The target was the bacterial 16S rRNA (guanine(966)-N(2))-methyltransferase RsmD.

Target sequence: MRIIAGKFKGRTVKFPKSNLVRPTTDKTKESLFNYLVHSIDFDGIKVCDVYAGSGSLGLEALSRGAGEVHFVEKDFHVSKMLEENINSLNAKDDCKIFRMEAVKFSKISEHDSYDLILADPPFFKFDIHDAVKNLLERNYLNDDGILIIERSIQTKKEDEAAFGIEAFKKIGDSLIYQFEKSPREN

Starting minibinder sequence: MPDYDGLSREELRRALGEIYNRNVKHYYIDPDDDAPLEDLAEMVEEKVESDEARRAARAARRVARRR

Modelled complex:
């Protein structure tokens, strides 16, 4: 896995060897972040990578200027590898790992809020539907914050039904869903 | 001083997680964590230098070896 742009451009980080999870391709990540840089100024923002894995998305955001990145990863061995990746970039002070399930994370009483939330769960995991609902309802997004979910086109029907929106964008075999915080009430 | 040698697997797992969370700023372990007890003991020993941590980890390894 390679960091595409920013202060860590060209750095390679460890990646889980798993037949159960297809990695996001470098091309898919590049297309997603090319879109995001037109919508978000990364400088100093707070980011959450909710299905972190190796940290591919969250570490890319950090490389492009995010001030702080939180990673949610349930698996002990994957989270240990994620910590190794963070340390290899000398980025420990800008990162925090929550070793817990995404749905449980989305229900914390005294939680942080984020300018960007990224979620790229394995395509066979549908707990993302509950997690997204909780993140939106429990104010995990700052004002003008966005939540980006990458899903497989294979799960389009189930995802659109659960999210209540159509995919915003298609990148190869991936569908991108985007939620924004509701405008402030006057 | 806590007597870790009398704790169950679940009690030791929670104790190790709490010790870790009190001492390691940039990593949070869910109280309901399901990691193997010996892995938690190793994490605590690696990052936390205290008599409490050593005693909890030692007790955890003894329990982890039982059938």
């Amino acid at each position: 896995m390679r960091i595409i742009a920013g202060k860590f451009k060209g750095r390679t980080v460890k990646f889980p060897k798993s037949n159960l999870v297809r990695p996001t391709t470098d091309k898919t990540k590049e297309s997603l972040f090319n879109y995001l840089v037109h919508s978000i100024d990364f400088d100093g923002i707070k980011v959450c990578d909710v299905y972190a894995g190796s940290g591919s998305l969250g570490l890319e955001a950090l490389s492009r200027g995010a001030g702080e990145v939180h990673f949610v990863e349930k698996d002990f061995h994957v989270s240990k590898m994620l910590e190794e990746n963070i340390n290899s970039l000398n980025a420990k002070d800008d990162c925090k790992i929550f070793r817990m399930e995404a749905v449980k994370f989305s229900k914390i009483s005294e939680h942080d809020s984020y300018d960007l939330i990224l979620a790229d769960p394995p395509f066979f995991k549908f707990d993302i539907h509950d997690a997204v609902k909780n993140l939106l309802e429990r104010n995990y997004l700052n004002d003008d914050g966005i939540l980006i979910i990458e899903r497989s086109i294979q799960t389009k029907k189930e995802d659109e039904a659960a999210f209540g929106i159509e995919a915003f964008k298609k990148i190869g075999d991936s569908l991108i869903y985007q939620f924004e915080k509701s405008p402030r009430e006057n | 001083m806590p007597d870790y040698d009398g704790l169950s697997r679940e009690e030791l797992r929670r104790a190790l997680g709490e010790i870790y969370n009190r001492n390691v700023k940039h990593y949070y372990i869910d109280p309901d964590d399901d990691a193997p007890l010996e892995d938690l003991a190793e994490m605590v020993e690696e990052k936390v230098e205290s008599d409490e941590a050593r005693r909890a980890a030692r007790a955890a390894r003894r329990v982890a070896r039982r059938r």

All structures, and all gains, losses or ties in binding, were computed rather than measured.

## Candidate 1: Y27E/M43V

In the starting binder, strand residue Y27 hydrogen-bonded to target S79 and R99 and lay against E83, I97 and R99, while M43, in the binder's second helix, touched target F76. The predicted consequence of Y27E/M43V for complex formation was a loss, and the starting design remained the parent. V43 still reached F76, and binder I29 now met R99, but E27 lost the tyrosine's contacts and placed a negative charge beside E83. Repulsion was a plausible cause, although the two substitutions were not separated.

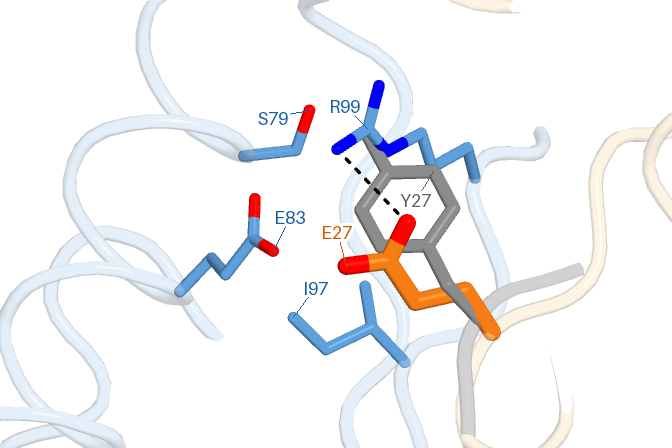
Y27E with target S79, E83, I97 and R99, showing the old side chain in gray, the new one in orange and target residues in blue. Dashes in these pictures mark polar contacts in a single prediction; the text counts only contacts that most of the models share.

## Candidate 2: M43Y

M43Y placed an aromatic ring where the binder's methionine had rested on target F76. It weakened predicted affinity and was discarded. Y43 kept the F76 contact and both touched and hydrogen-bonded to target E83, but binder Y27 no longer lay against target R99. The larger ring may have disturbed its neighbour at a cost that the new hydrogen bond could not repay.

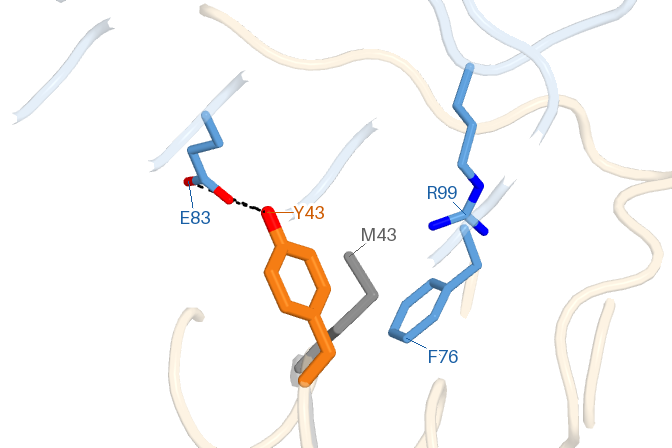
M43Y with target F76, E83 and R99.

## Candidate 3: H26W/K47H

Binder loop residue H26 touched target K92 and D93 and hydrogen-bonded to the backbones of C95 and I97. K47, in the binder's second helix, formed a salt bridge with target E83 but lay near the like-charged K92. With H26W/K47H, the modelled binder appeared to bind more tightly, and it became the parent. W26 retained the backbone bond to I97 and spread across target E83, I86, K92 and I97, while H47 hydrogen-bonded to E83. Nonpolar burial by the indole and relief of repulsion from K92 could each have contributed.

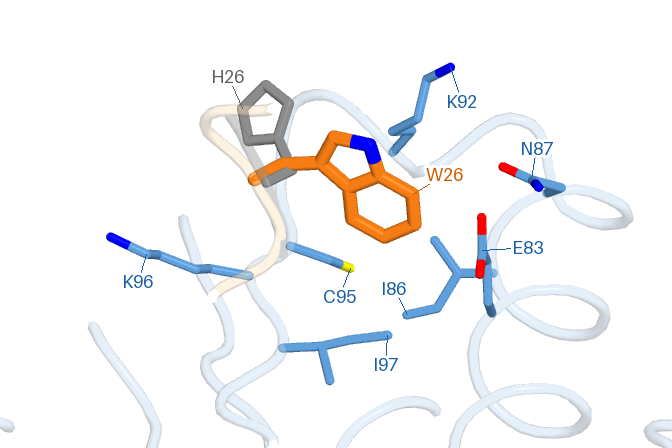
H26W among target residues including E83, I86, K92 and I97.

## Candidate 4: D39V/M43V

D39 and M43, a turn apart in the binder's second helix, both leaned on target F76. With D39V/M43V, the binder was predicted to hold the target far less firmly, and the parent was kept. No reliable bound arrangement emerged, so contacts could not explain the result. Valine is β-branched and poorly suited to helices, and two so close together may have destabilized this one.

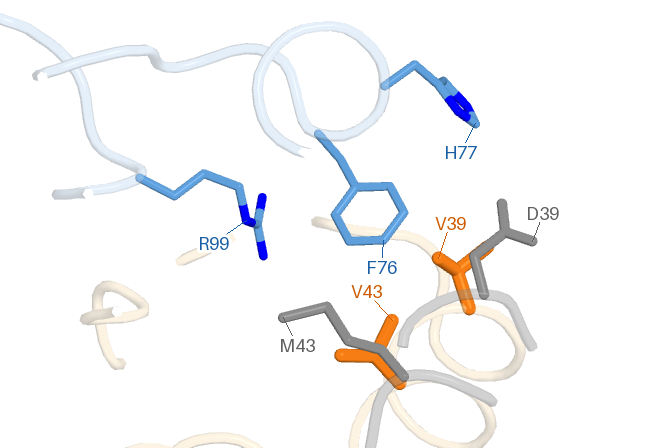
D39V/M43V with target F76, H77 and R99.

## Candidate 5: D33E

D33E lengthened a binder loop side chain that formed a salt bridge with target R99. It seemed to diminish computed affinity greatly and was not retained. E33 touched R99 without the salt bridge. Binder W26 also lost contact with target I86, and the hydrogen bonds from binder Y27 to R99 and binder H47 to target E83 disappeared. Although charge was conserved, the extra methylene apparently shifted the wider interface.

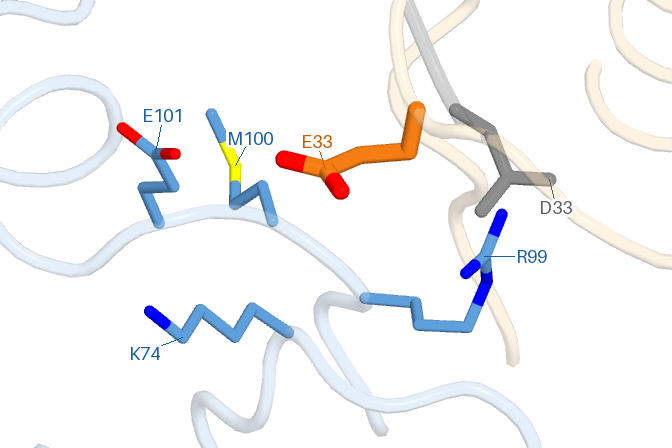
D33E with target K74, R99, M100 and E101.

## Candidate 6: M43L

M43L exchanged the binder's flexible methionine, lying against target F76, for a branched residue of similar size. The computed effect on complex formation was a loss, so the parent stood. L43 still touched F76, and the contacts offered no explanation for the decline.

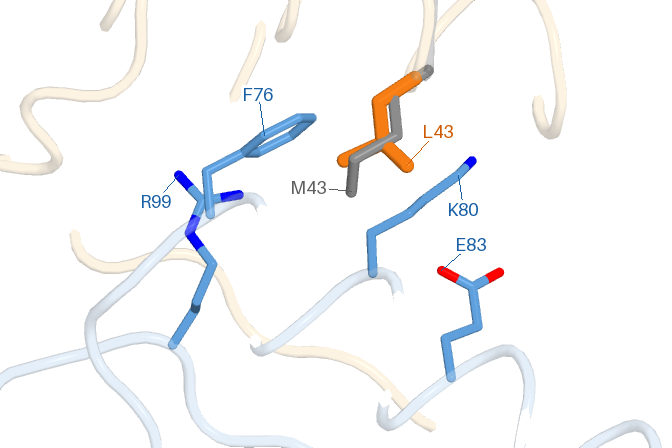
M43L with target F76, K80, E83 and R99.

## Candidate 7: Y20F

Y20F removed the hydroxyl from a tyrosine in the binder's first helix that only grazed target E83. It improved predicted affinity and was carried forward. F20 made no persistent target contact, while binder Y27 gained packing against E83 and binder W26 lost it against target I86. The benefit was probably indirect, perhaps a small change in how the binder settled around E83.

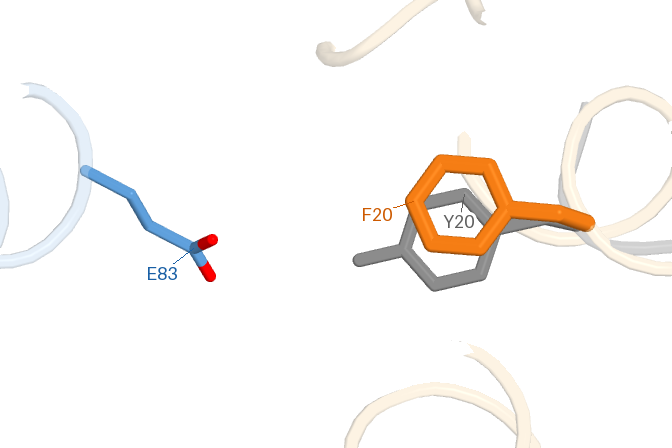
Y20F with target E83.

## Candidate 8: Y28I

Binder strand residue Y28 paired its backbone with target I97 and R99 and laid its ring against F98 and M100. With Y28I, the modelled binder appeared to bind less tightly, and tyrosine was kept. I28 preserved the backbone bonds and the F98 contact but touched target K96 in place of M100. Isoleucine suits strands, so the loss more likely reflected the missing reach and flat surface of the ring.

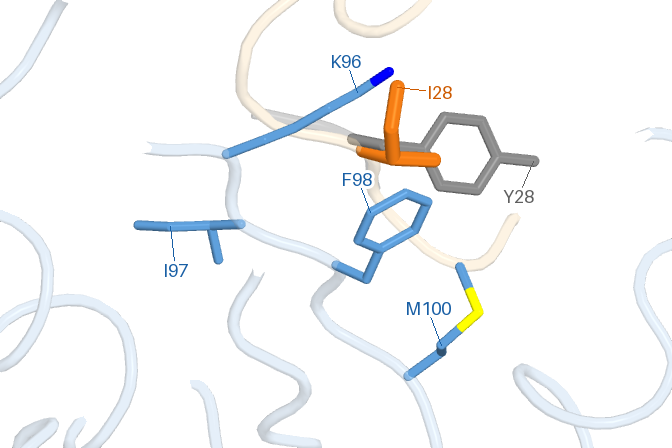
Y28I with target K96, I97, F98 and M100.

## Candidate 9: Y27Q/D39N/M43L

In the parent, Y27 lay against target E83 and I97, and D39 and M43 against target F76. With Y27Q/D39N/M43L, the binder was predicted to hold the target more firmly, and all three substitutions entered the parent. Q27 kept the I97 contact and hydrogen-bonded to target E83 and R99, N39 stayed on F76, and L43 moved to R99. Binder D33 switched its salt bridge from R99 to target K74, and binder E42 gained one with target K80. Binder W26 regained target I86, while binder A35 left F76.

A neutral amide, able to donate and accept hydrogen bonds, plausibly suited the gap between an acid and a base. No substitution could take sole credit, however, and M43L had been unfavourable alone in an earlier parent.

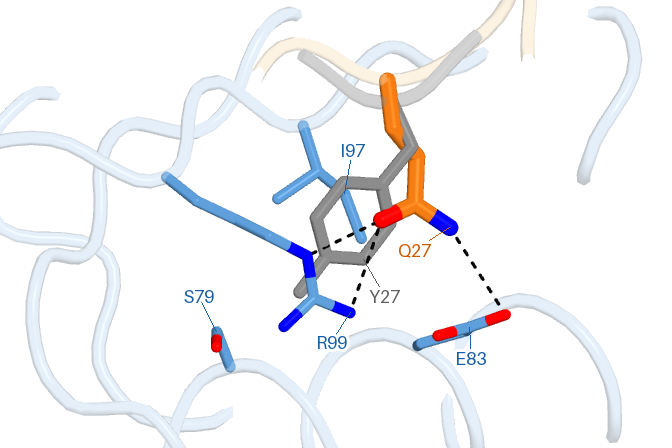
Y27Q with target S79, E83, I97 and R99.

## Candidate 10: D34S

D34S removed a binder loop carboxylate that formed a salt bridge with target K74. It seemed to leave predicted affinity essentially intact, and the parent was unchanged. S34 had no lasting target contact. The bridge may have been worth little because binder D33 also paired with that lysine.

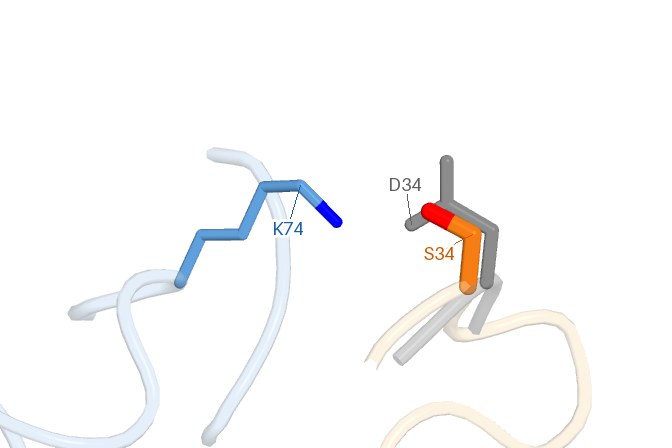
D34S with target K74.

## Candidate 11: D33N

D33N replaced the binder's other acidic partner of target K74 with an amide of similar shape. It made no appreciable difference to predicted complex formation and was not adopted. N33 made no consistent contact with the target. Together with D34S, this suggested that this parent could spare either charge singly.

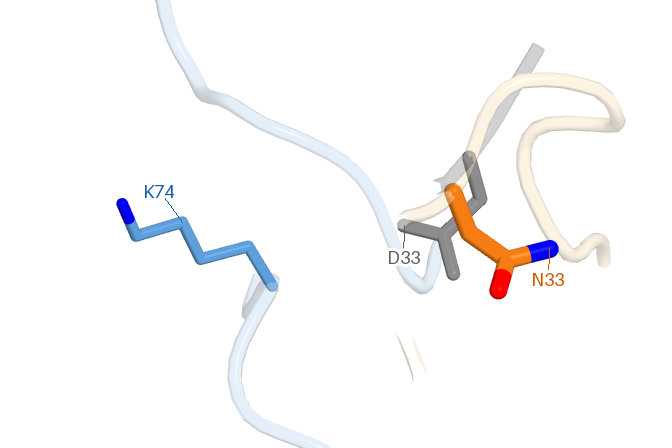
D33N with target K74.

## Candidate 12: N39Y

N39Y enlarged a residue of the binder's second helix that rested on target F76. It left computed affinity about as it was, and asparagine was retained. Y39 touched F76 and target H77 and hydrogen-bonded to the latter, while binder L43 also reached F76. The added contacts may merely have offset the cost of ordering and desolvating a larger side chain.

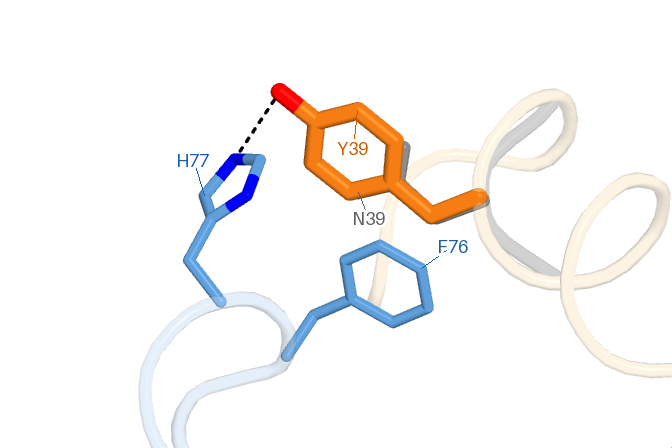
N39Y with target F76 and H77.

## Candidate 13: E46R

E46, in the binder's second helix, formed a salt bridge with target K80. With E46R, the modelled binder appeared to bind about as tightly, and the parent was kept. R46 bridged to target E83 and lay against K80, and binder E42 gained contact with target F76. The arginine also sat near the positive charges of target K80 and R99, so attraction and repulsion probably cancelled.

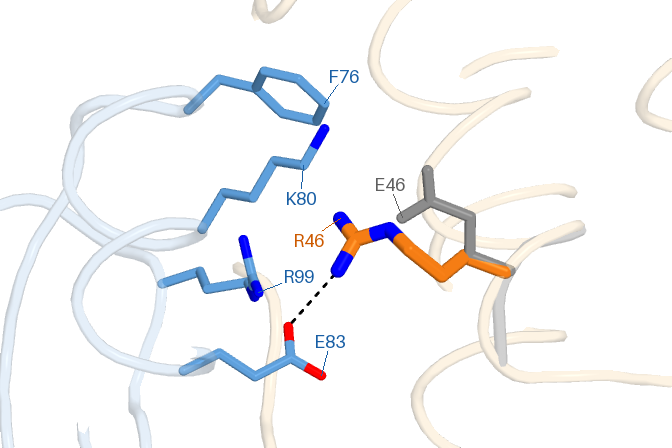
E46R with target F76, K80, E83 and R99.

## Candidate 14: Q27R

Binder Q27 hydrogen-bonded to target E83 and R99 and touched I97. With Q27R, the binder was predicted to hold the target far less firmly, and glutamine stayed. R27 kept the I97 contact, formed a salt bridge with E83 and hydrogen-bonded to target S79, but brought its charge close to R99. Binder I29 lost R99, binder D33 and D34 both lost target K74, and D33 paired with R99 instead, while binder A35 and L43 met target F76. As with glutamate earlier, a charge here faced a like-charged neighbour, which may have driven the rearrangement.

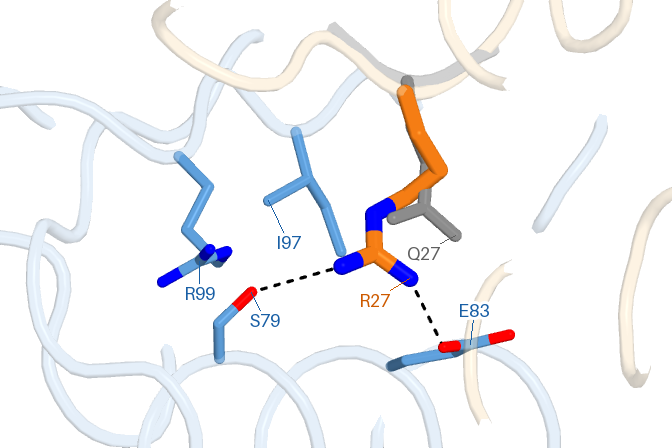
Q27R with target S79, E83, I97 and R99.

## Candidate 15: D30L/D33Y

Binder loop residue D30 paired its backbone with target R99, touched M100 and K104, and formed a salt bridge with K104, while binder D33 bridged to target K74. D30L/D33Y seemed to diminish computed affinity and was rejected. L30 kept the packing but lost both polar interactions. Y33 lay against target K74, F76 and R99 and hydrogen-bonded to the K74 and F76 backbones, and binder L43 reached F76, but neither Y33 nor binder D34 bridged to K74. The new contacts apparently failed to repay the lost ones, although the cost could not be assigned to either substitution.

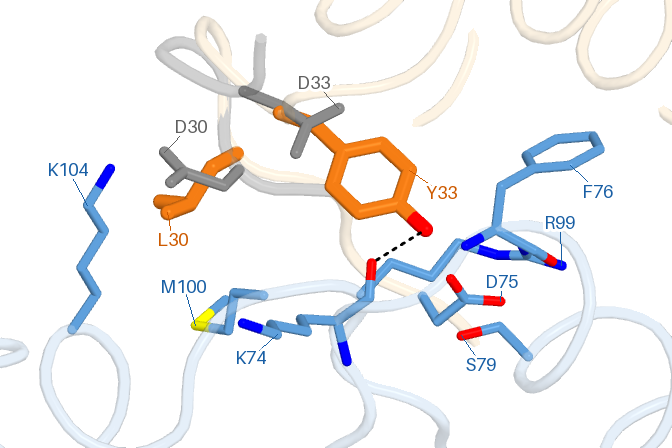
D30L/D33Y among target residues including K74, F76, R99, M100 and K104.

## Candidate 16: D5E/N39D

D5E altered a binder loop residue with no stable target contact, and N39D restored the binder's original aspartate against target F76. The predicted consequence for complex formation was negligible, and the parent was retained. E5 likewise made no stable contact, D39 stayed on F76, and binder L43 joined it there. This suggested that D39N had contributed little to candidate 9.

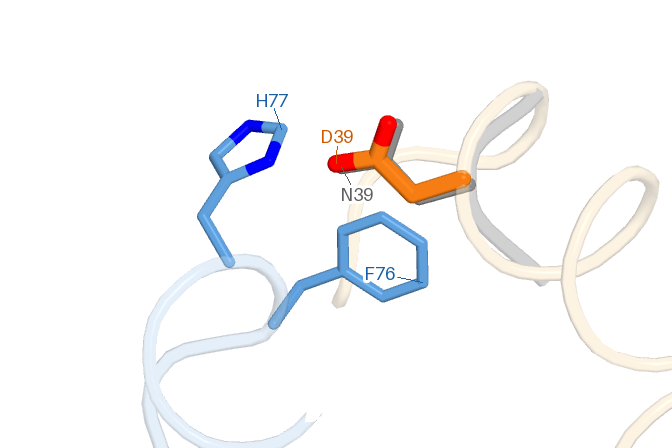
N39D with target F76 and H77.

## The final design and what the predictions favoured

The best design was candidate 9, which carried Y20F/H26W/Y27Q/D39N/M43L/K47H. Its interface was modelled with confidence, and its predicted binding was far better than that of the starting design.

Final sequence: MPDYDGLSREELRRALGEIFNRNVKWQYIDPDDDAPLENLAELVEEHVESDEARRAARAARRVARRR

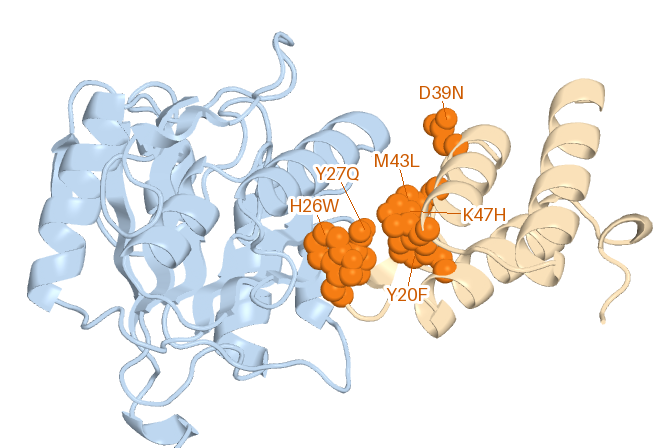
The final complex, with the target in pale blue, the binder in pale orange and side chains that differ from the start as orange spheres.

The predictions favoured an interface built on binder residues 26 to 30, whose backbone paired with the target strand at I97 and R99. Position 28 preferred an aromatic ring over target F98 and M100 to a branched aliphatic chain. Tryptophan at 26, covering target I86 and I97, and neutral glutamine at 27, linking target E83 and R99, both belonged to improved designs, as did histidine at 47, although none was introduced alone. Phenylalanine was favoured over tyrosine at binder position 20.

Around this core, binder acids met target lysines: D30 and D32 at K104, D33 and D34 at K74, and E42 and E46 at K80. In the final design, the charges at 33, 34 and 46 were individually replaceable, and position 39 accepted asparagine, aspartate or tyrosine.

The predictions argued against either charge at binder position 27, paired valines at 39 and 43, and replacing the acids at 30 and 33 together with bulky residues. In earlier parents they also disfavoured glutamate at 33 and tyrosine at 43, and leucine at 43 was accepted only alongside other substitutions. Extra peripheral contacts brought no predicted gain in themselves, and the favoured binder kept its strand pairing intact and an uncharged hydrogen-bonding side chain between target E83 and R99.